Student: The target is DNA polymerase subunit beta from unclassified Eubacteriales, possibly just one domain. The site centers on a helix bearing acidic and hydrophobic side chains, beside a strand and loops.

The target sequence is: MKEITPEIQQMLEELKEEVLKIAGSDVKKIILFGSYARGDYEEESDIDVMILVGSDNSKKYDNEIVDTQTDLCIKYGKVVMPLFYSYQYYKEKENSMPLYINVKNEGVTVYDAA

The starting binder, an antibody Fv, is: VH: QVQLVQSGAEVKKPGSSVKVSCKASGGSISKSEISWVRQAPGQGLEWMGWINVYSGNTNYAQKFQGRVIITADESSNTAYMELNSLKSEDTAVYYCAKEASAYNPSTGYYSPGIIYIWGQGTMVTVSS VL: DIVLTQTPLSLPVSLGDQASISCRSSQSALYSNGNSYLHWYLQKPGQSPKLLIYKASKLASGVPDRFSGSGSGTDFTLKISRVEAEDLGVYFCSQSLELHIHTFGAGTKLELK

Structure prediction before any mutation:
């Protein structure tokens, strides 16, 4: 089971900072999930990040994060997949939707507004 | 750190073909976008074409359409550029280059690519 | 097709000089996300090109802050506040606005007087 390297930790910190610039207090939680959270990633694996926001229209940030994805790719050589989801919907479905169950069970918290 | 290592220099006769390899190390070419760019002696940079390694989709500059074939082999972590019907004006250094871009698979949105890693170049000399 | 016109084509300098290189695009390099996809590469003698500046003004990793890029739309400028010996070489602008296509300028040779 592979641990998250200091380089990846720094990248996640930079991602958090940029997400907070984009969405401010609308950001409720940022969770690393997928192979990097489980520790079974490969060199080509995407770094999957769930960004939970208070707004019901979580997709309004999708275009704004594009600069951050590209900048991190150039700096770290890694593909980051930051996806915006509704915090309220996640809390309602965290025990029933397969994606949200996996995130709840395997996720590593990067940021929590609470 | 990803590095692109290309095959060695080649001397070719007019009318023949050349296939240049571009192997990635320190990272995978899976889900990568790779461009090929050439530079004739004393000249500028000329984009030849591009491949999305994941989908296999390609795009070629009109000048090379019909003569260039760009491929990739994920199992060997290698991209290839083949140029057919060689002419003396094809004498150049050929570079492979890795691009950075952003994708949102849920919406289909993606940004333009940015070349940020270059191979060392492969000299191809076409002479009779 | 998009044409990139670089001026000057040759820029003789002394070390410590300020240098300025221009790139004009025949069509806007501005993408729908508000970024201009105009980039700068430095090719030192005998080497591959290396990314210097991307999206008009962002420095690539490890690039000294004496480099800066500016511009939007069609007119772009690269500046070096104090030229050092390691800065000598050929500077290319490039655009990638059209997806899956790249265009390069003819290059500007920065060389000692």
């Amino acid at each position: 089971m592979k641990e998250i390297t200091p380089e990846i930790q720094q990248m996640l910190e930079e991602l958090k900072e940029e997400v907070l610039k984009i969405a401010g207090s609308d950001v409720k939680k940022i969770i690393l999930f997928g192979s990097y959270a489980r520790g079974d990633y490969e060199e080509e694996s995407d770094i999957d990040v769930m960004i939970l926001v208070g707004s019901d229209n979580s997709k309004k940030y999708d275009n704004e994060i594009v600069d951050t994805q590209t900048d991190l790719c150039i700096k770290y050589g890694k593909v980051v997949m930051p996806l915006f989801y509704s915090y309220q919907y996640y809390k309602e479905k965290e025990n029933s939707m397969p994606l949200y169950i996996n995130v709840k069970n395997e996720g590593v918290t990067v940021y929590d507004a609470a | 750190q990803v590095q692109l290592v290309q095959s060695g220099a080649e001397v070719k006769k007019p009318g023949s073909s050349v296939k240049v390899s571009c192997k990635a190390s320190g990272g995978s070419i899976s889900k990568s976008e790779i461009s090929w760019v050439r530079q004739a002696p004393g000249q500028g940079l000329e984009w030849m074409g591009w491949i999305n390694v994941y989908s296999g989709n390609t795009n070629y500059a009109q000048k090379f359409q019909g003569r260039v074939i760009i491929t990739a082999d994920e199992s060997s972590n290698t991209a290839y550029m083949e140029l057919n019907s060689l002419k003396s004006e094809d004498t150049a250094v050929y570079y492979c280059a890795k691009e950075a871009s952003a994708y949102n698979p849920s919406t289909g949105y993606y940004s333009p690519g940015i070349i940020y890693i270059w191979g060392q170049g492969t000299m191809v000399t076409v002479s009779s | 097709d998009i044409v990139l016109t670089q001026t000057p084509l040759s820029l003789p300098v002394s070390l410590g000089d300020q240098a300025s290189i221009s790139c004009r695009s025949s069509q806007s390099a501005l993408y729908s996300n508000g970024n201009s996809y105009l980039h700068w590469y430095l090719q030192k003698p005998g080497q591959s090109p290396k990314l210097l500046i991307y999206k008009a003004s962002k420095l690539a990793s490890g690039v000294p802050d004496r480099f800066s890029g500016s511009g939007s739309g069609t007119d772009f400028t690269l500046k070096i506040s104090r030229v050092e010996a390691e800065d000598l070489g050929v500077y290319f602008c490039s655009q990638s606005l059209e997806l899956h296509i790249h265009t390069f300028g003819a290059g500007t040779k920065l060389e000692l007087k």

Tutor: Every structure here, and every gain, loss or tie, is computed rather than measured. Numbering is sequential along each chain. Binder residues are marked heavy or light; all others are the target's.

Student: Heavy Ala102 rests against Val66 and Gln69, heavy Ser106 grazes Lys59, and heavy Ile114 meets Ile74. Would heavy A102M+S106Y+I114Y be a gain or a loss?

Tutor: A large predicted loss. No reliable bound arrangement emerges. Three larger side chains may overcrowd CDR-H3, but none can be singled out.

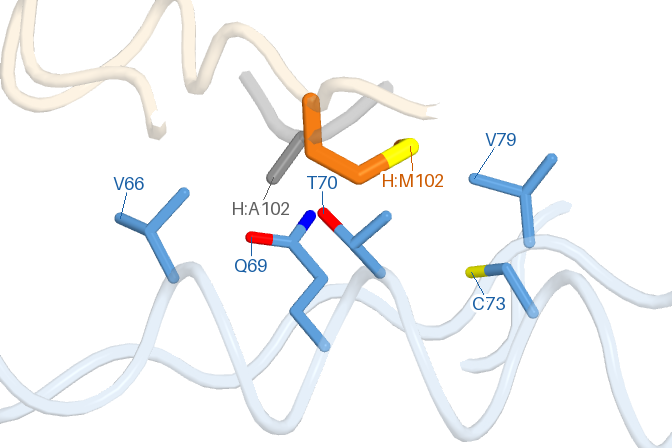
Heavy A102M near Val66, Gln69 and Thr70, with the old side chain gray, the new orange and target residues blue. Only one of the repeated predictions is pictured each time, with dashes for its possible hydrogen bonds; the text goes by what most predictions agree on, which may be fewer bonds.

Student: Heavy Ser106 contributes little contact, while light Lys55 forms salt bridges with Asp67 and Asp71. How does heavy S106R + light K55H look?

Tutor: Promising: predicted binding improves, and this becomes the parent. Heavy Arg106 pairs with Asp62, lies against Leu83 and hydrogen-bonds to the Phe84 backbone; light His55 touches Thr70. Reaching the strand may outweigh the lost salt bridges.

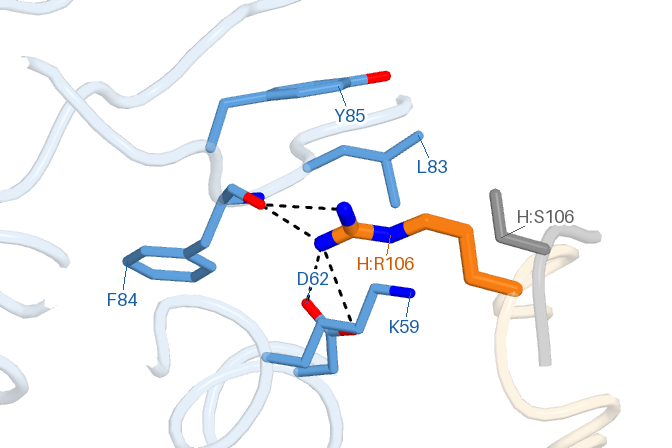
Heavy S106R with Asp62, Leu83 and Phe84.

Student: Heavy Lys31 skims Glu44 and Asp46, and heavy Tyr116 covers Cys73 and Ile74. Is heavy K31R+Y116D likely to make the binder stickier?

Tutor: No, it is predicted to be far less sticky. Heavy Arg31 finds no lasting partner, and heavy Asp116 hardly reaches Cys73 and Ile74. A short, charged side chain probably suits that hydrophobic patch poorly.

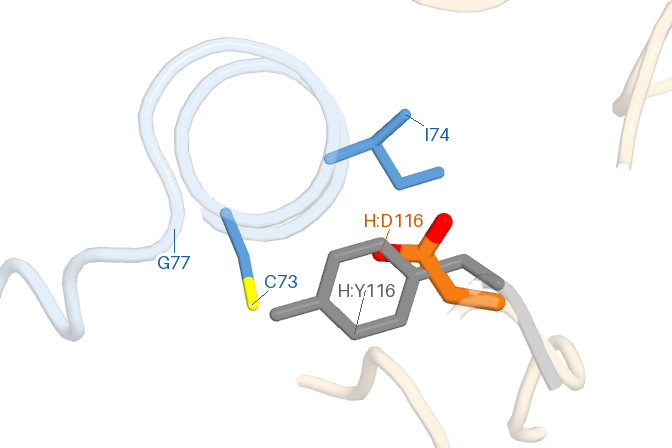
Heavy Y116D beside Cys73 and Ile74.

Student: Heavy Arg106 engages Asp62, Leu83 and Phe84; heavy Tyr109 leans on Val66. Is heavy R106W+Y109L expected to increase affinity?

Tutor: No, little change is expected, so the parent stays. Heavy Trp106 contacts Met81, Leu83 and Leu99, and heavy Leu109 contacts Asp62, Asn63 and Val66. Added packing seems to offset lost polar bonds.

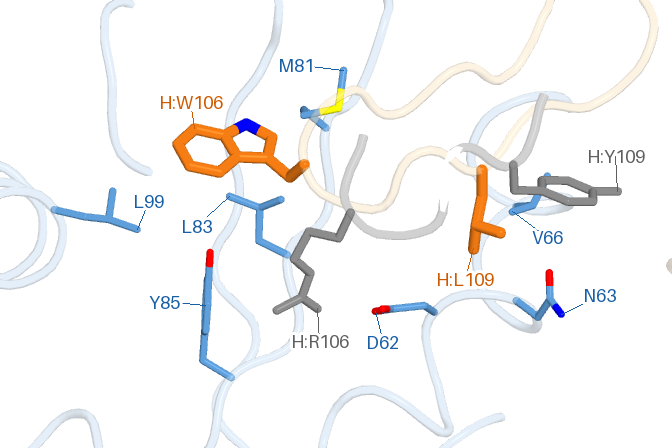
Heavy R106W+Y109L with Asp62, Val66, Met81 and Leu83.

Student: Heavy Thr107 brushes Asp62, and light Asn35 hydrogen-bonds to Asp67. Is the heavy T107S + light N35S mutant worse than the parent?

Tutor: No, it is predicted to bind better, and both substitutions carry forward. Heavy Ser107 has no stable contact, but light Ser35 keeps the Asp67 bond and light Asn33 adds another. The smaller serine may let CDR-L1 settle around that carboxylate.

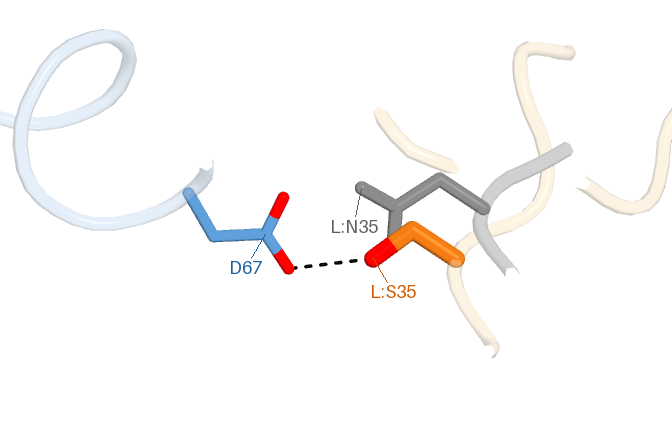
Light N35S beside Asp67.

Student: Now heavy Lys31 pairs with Asp46, heavy Arg106 engages Lys59, Asp62 and Phe84, and heavy Ser111 grazes Val66 and Thr70. Does heavy K31Y+R106Y+S111T undermine the parent's binding?

Tutor: Yes, in the prediction it does. Heavy Tyr31 disengages, heavy Tyr106 rests on Leu83, and heavy Thr111 meets Val66. Losing two salt bridges probably costs more than this packing returns.

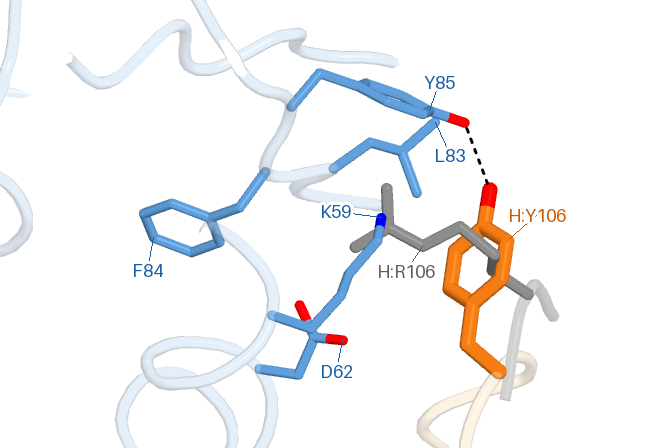
Heavy R106Y with Asp62, Leu83 and Phe84.

Student: Heavy Ser101 skims Thr70, heavy Asn104 hydrogen-bonds to Asp62, and heavy Ser111 still grazes the helix. Would heavy S101T+N104L+S111T be a gain or a loss?

Tutor: A computed gain, giving a new parent. Heavy Leu104 nestles among Asp62, Ile65, Val66 and Pro82, and heavy Thr111 meets Val66, while heavy Thr101 holds no contact. Asp62 trades its salt bridge to heavy Arg106 for a hydrogen bond to heavy Ser107. Burying hydrophobic surface between helix and strand plausibly helps.

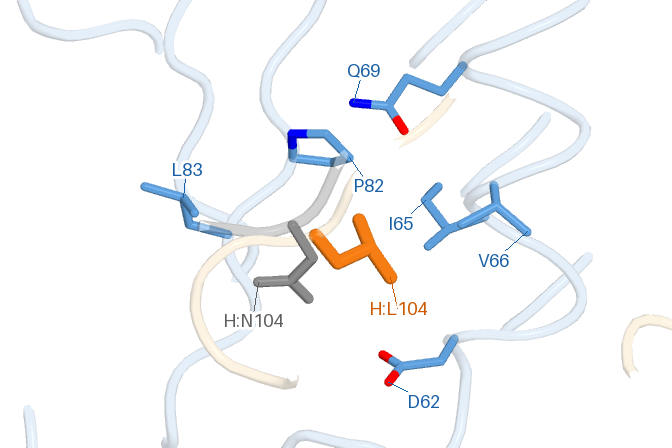
Heavy N104L among Asp62, Ile65, Val66 and Pro82.

Student: Heavy Gly26 brushes Glu43; heavy Tyr109 hydrogen-bonds to Asn63 and covers Val66. How does heavy G26S+Y109A look?

Tutor: Poor; modelled binding deteriorates. Heavy Ser26 has no steady partner, and heavy Ala109 scarcely reaches Asn63 or Val66. A methyl group is probably too short to replace the ring.

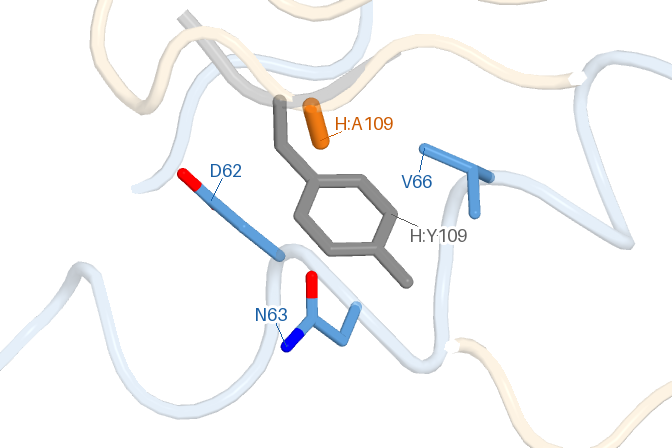
Heavy Y109A near Asn63 and Val66.

Student: The heavy Tyr103 backbone bonds to Gln69. Light Tyr54, a framework residue, hydrogen-bonds to Asp71 and lies against Ile74, and light His55 touches Thr70. Is heavy Y103K + light Y54K+H55L likely to be stickier?

Tutor: No, far less sticky by prediction. The binder cannot be placed with confidence, so contacts offer no explanation.

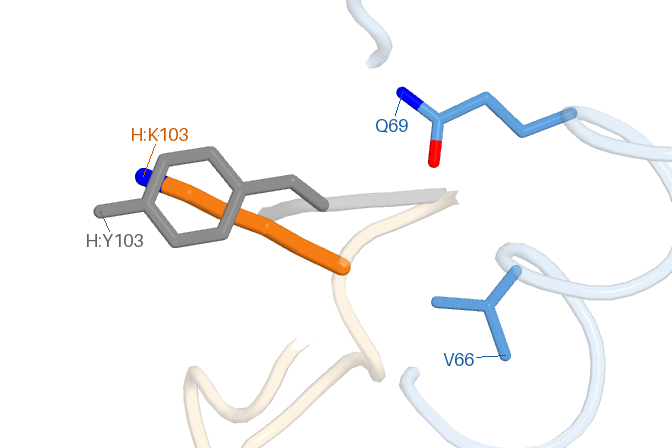
Heavy Y103K, overlaid on the parent's pose, near Val66 and Gln69.

Student: Heavy Ser30 grazes Glu44, light Tyr54 spans Asp71 and Ile74, and light Lys58 pairs with Asp71. Is heavy S30M + light Y54R+K58R expected to increase affinity?

Tutor: No, a large decrease is expected. Heavy Met30 holds no contact, yet both arginines form salt bridges with Asp71, and light Arg58 also reaches Asp67. Contacts with Glu44, Asn63 and Cys73 are lost elsewhere, so the charge pairs may come at the expense of overall fit.

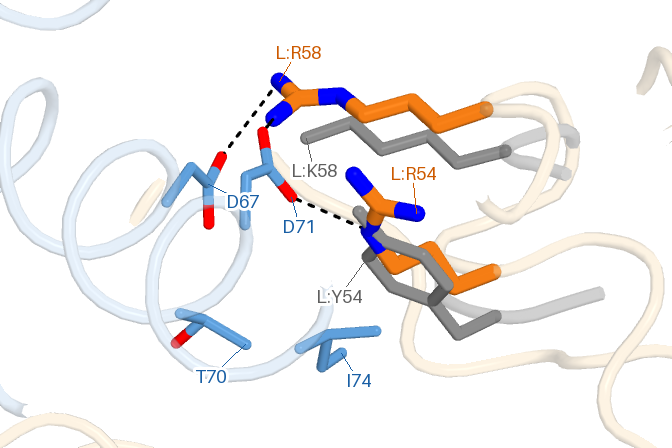
Light Y54R+K58R with Asp67, Asp71 and Ile74.

Student: Heavy Ala102 sits against Val66 and Gln69, and heavy Ile114 against Ile74. Is the heavy A102G+I114Y mutant worse than the parent?

Tutor: Yes, it is predicted to be far worse, with no trustworthy complex. Glycine may loosen the loop, or tyrosine may crowd Ile74. Both mutants containing heavy I114Y fare badly, but both also replace heavy Ala102.

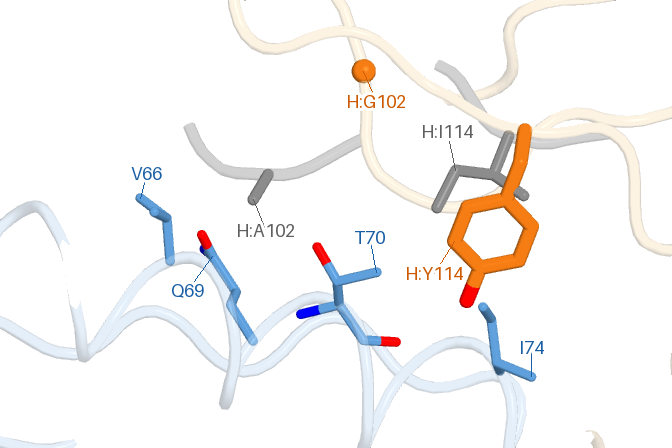
Heavy A102G+I114Y, overlaid on the parent's pose, near Val66, Gln69 and Ile74.

Student: Heavy Leu104 lies between helix and strand, heavy Tyr109 holds Asn63 and Val66, and light Ser35 bonds to Asp67. Does heavy L104N+Y109E + light S35I undermine that?

Tutor: Yes, severely in the model. Heavy Asn104 only brushes Asp62, heavy Glu109 disengages, and light Ile35 exchanges the Asp67 bond for contact with Val66. The chemistry seems reversed: polar groups where packing helps, and a hydrocarbon where a hydrogen bond does.

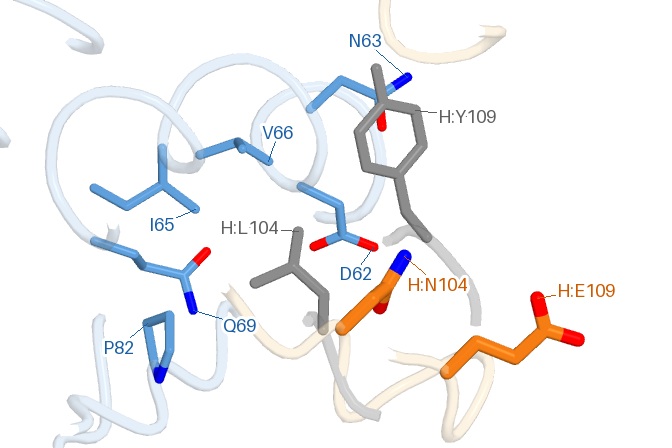
Heavy L104N+Y109E with Asp62, Asn63, Val66 and Pro82.

Student: Heavy Gly26 skims Glu43, and light Tyr54 contacts Asp71 and Ile74. Would heavy G26N + light Y54R be a gain or a loss?

Tutor: A large computed loss. Heavy Asn26 finds no partner. Light Arg54 touches Ile74 and pairs with Asp71, but heavy Ala100 and heavy Tyr116 slip off Cys73. Arginine again appears to disturb nearby packing, though it is not tested alone.

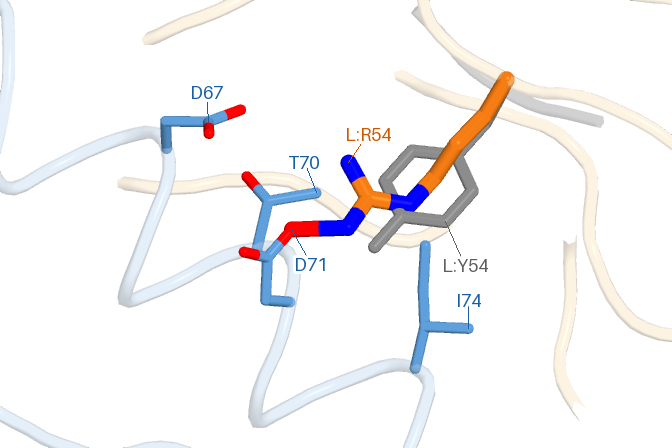
Light Y54R beside Asp71 and Ile74.

Student: Heavy Tyr116 touches Cys73, light Tyr54 touches Asp71, and both flank Ile74. How does heavy Y116L + light Y54N look?

Tutor: Very poor; predicted binding falls sharply, and no dependable pose results. Removing both rings may leave Ile74 poorly covered.

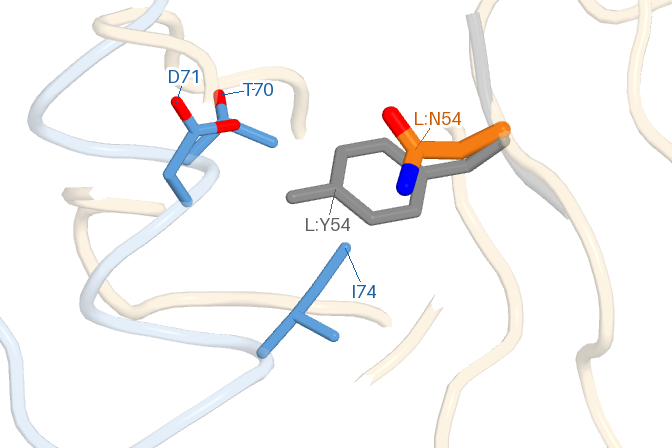
Light Y54N, overlaid on the parent's pose, near Thr70, Asp71 and Ile74.

Student: With light Tyr54 on Asp71 and Ile74, and light His55 on Thr70, is light Y54W+H55Y likely to be stickier?

Tutor: No, it is predicted to be less sticky. Light Trp54 spreads over Asp67, Thr70, Asp71 and Ile74 without the hydrogen bond, and light Tyr55 just grazes Asp67. The binder shifts, perhaps to accommodate the bulk, and CDR-H3 gives up some helix contacts while gaining Val79 and Met81.

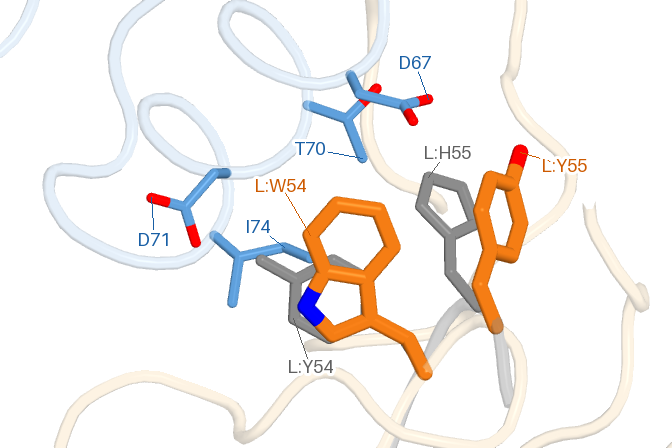
Light Y54W+H55Y with Asp67, Thr70, Asp71 and Ile74.

Student: Heavy Ser30 brushes Glu44, heavy Tyr109 holds Asn63 and Val66, and heavy Thr111 touches Val66. Is heavy S30G+Y109A+T111V expected to increase affinity?

Tutor: No, a decrease is expected. Heavy Val111 keeps Val66, but heavy Gly30 and heavy Ala109 make no lasting contact. Losing the tyrosine is a plausible cause, as in the other mutant with heavy Y109A.

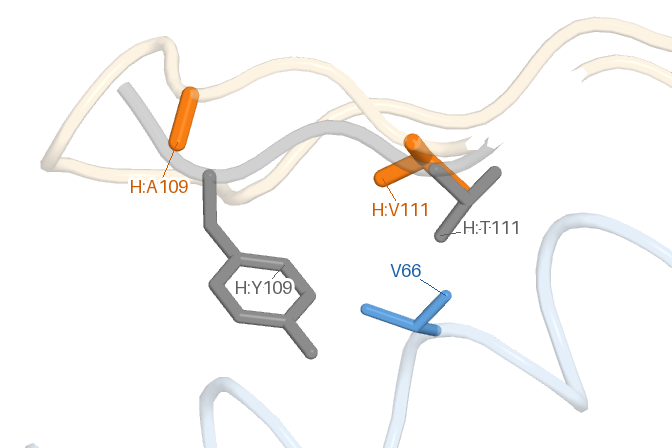
Heavy Y109A+T111V near Val66, with the parent overlaid on the mutant's pose.

Student: Which design comes out best overall?

Tutor: The one carrying heavy S101T+N104L+S106R+T107S+S111T and light N35S+K55H. It is predicted to bind far better than the start, with a confidently modelled interface.

Its sequence is: VH: QVQLVQSGAEVKKPGSSVKVSCKASGGSISKSEISWVRQAPGQGLEWMGWINVYSGNTNYAQKFQGRVIITADESSNTAYMELNSLKSEDTAVYYCAKEATAYLPRSGYYTPGIIYIWGQGTMVTVSS VL: DIVLTQTPLSLPVSLGDQASISCRSSQSALYSNGSSYLHWYLQKPGQSPKLLIYHASKLASGVPDRFSGSGSGTDFTLKISRVEAEDLGVYFCSQSLELHIHTFGAGTKLELK

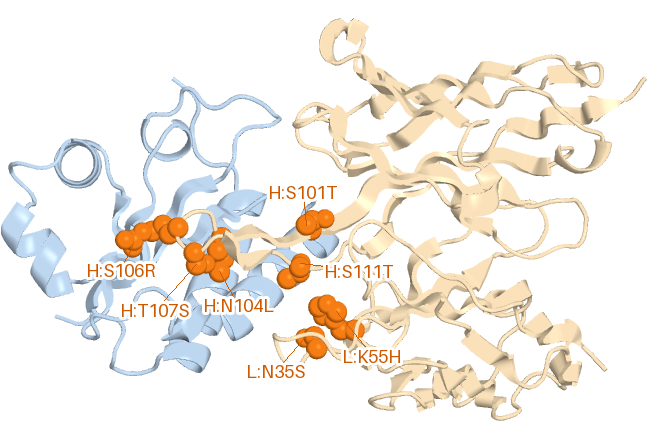
The final complex, with the target pale blue, the binder pale orange and side chains that differ from the start as orange spheres.

Student: What does this target want from a binder?

Tutor: The predictions favor snug hydrophobic packing along the helix, edged with hydrogen bonds, though the grouped substitutions make individual roles inferences. In CDR-H3, that means small heavy Ala102 against the helix, hydrophobic heavy Leu104 between helix and strand, and heavy Tyr109 and heavy Thr111 over Val66. A long side chain at heavy position 106 reaches the strand: arginine, or possibly tryptophan.

Around Cys73 and Ile74, they favor keeping heavy Ala100, heavy Ile114 and aromatic heavy Tyr116. Asp67 suits the neutral donors light Asn33 and light Ser35, while Asp71 suits light Tyr54 and light Lys58.

They disfavor crowding the helix, trimming heavy Tyr109, putting acidic groups against the hydrophobic patches, and replacing light Tyr54, even when the replacement adds a salt bridge.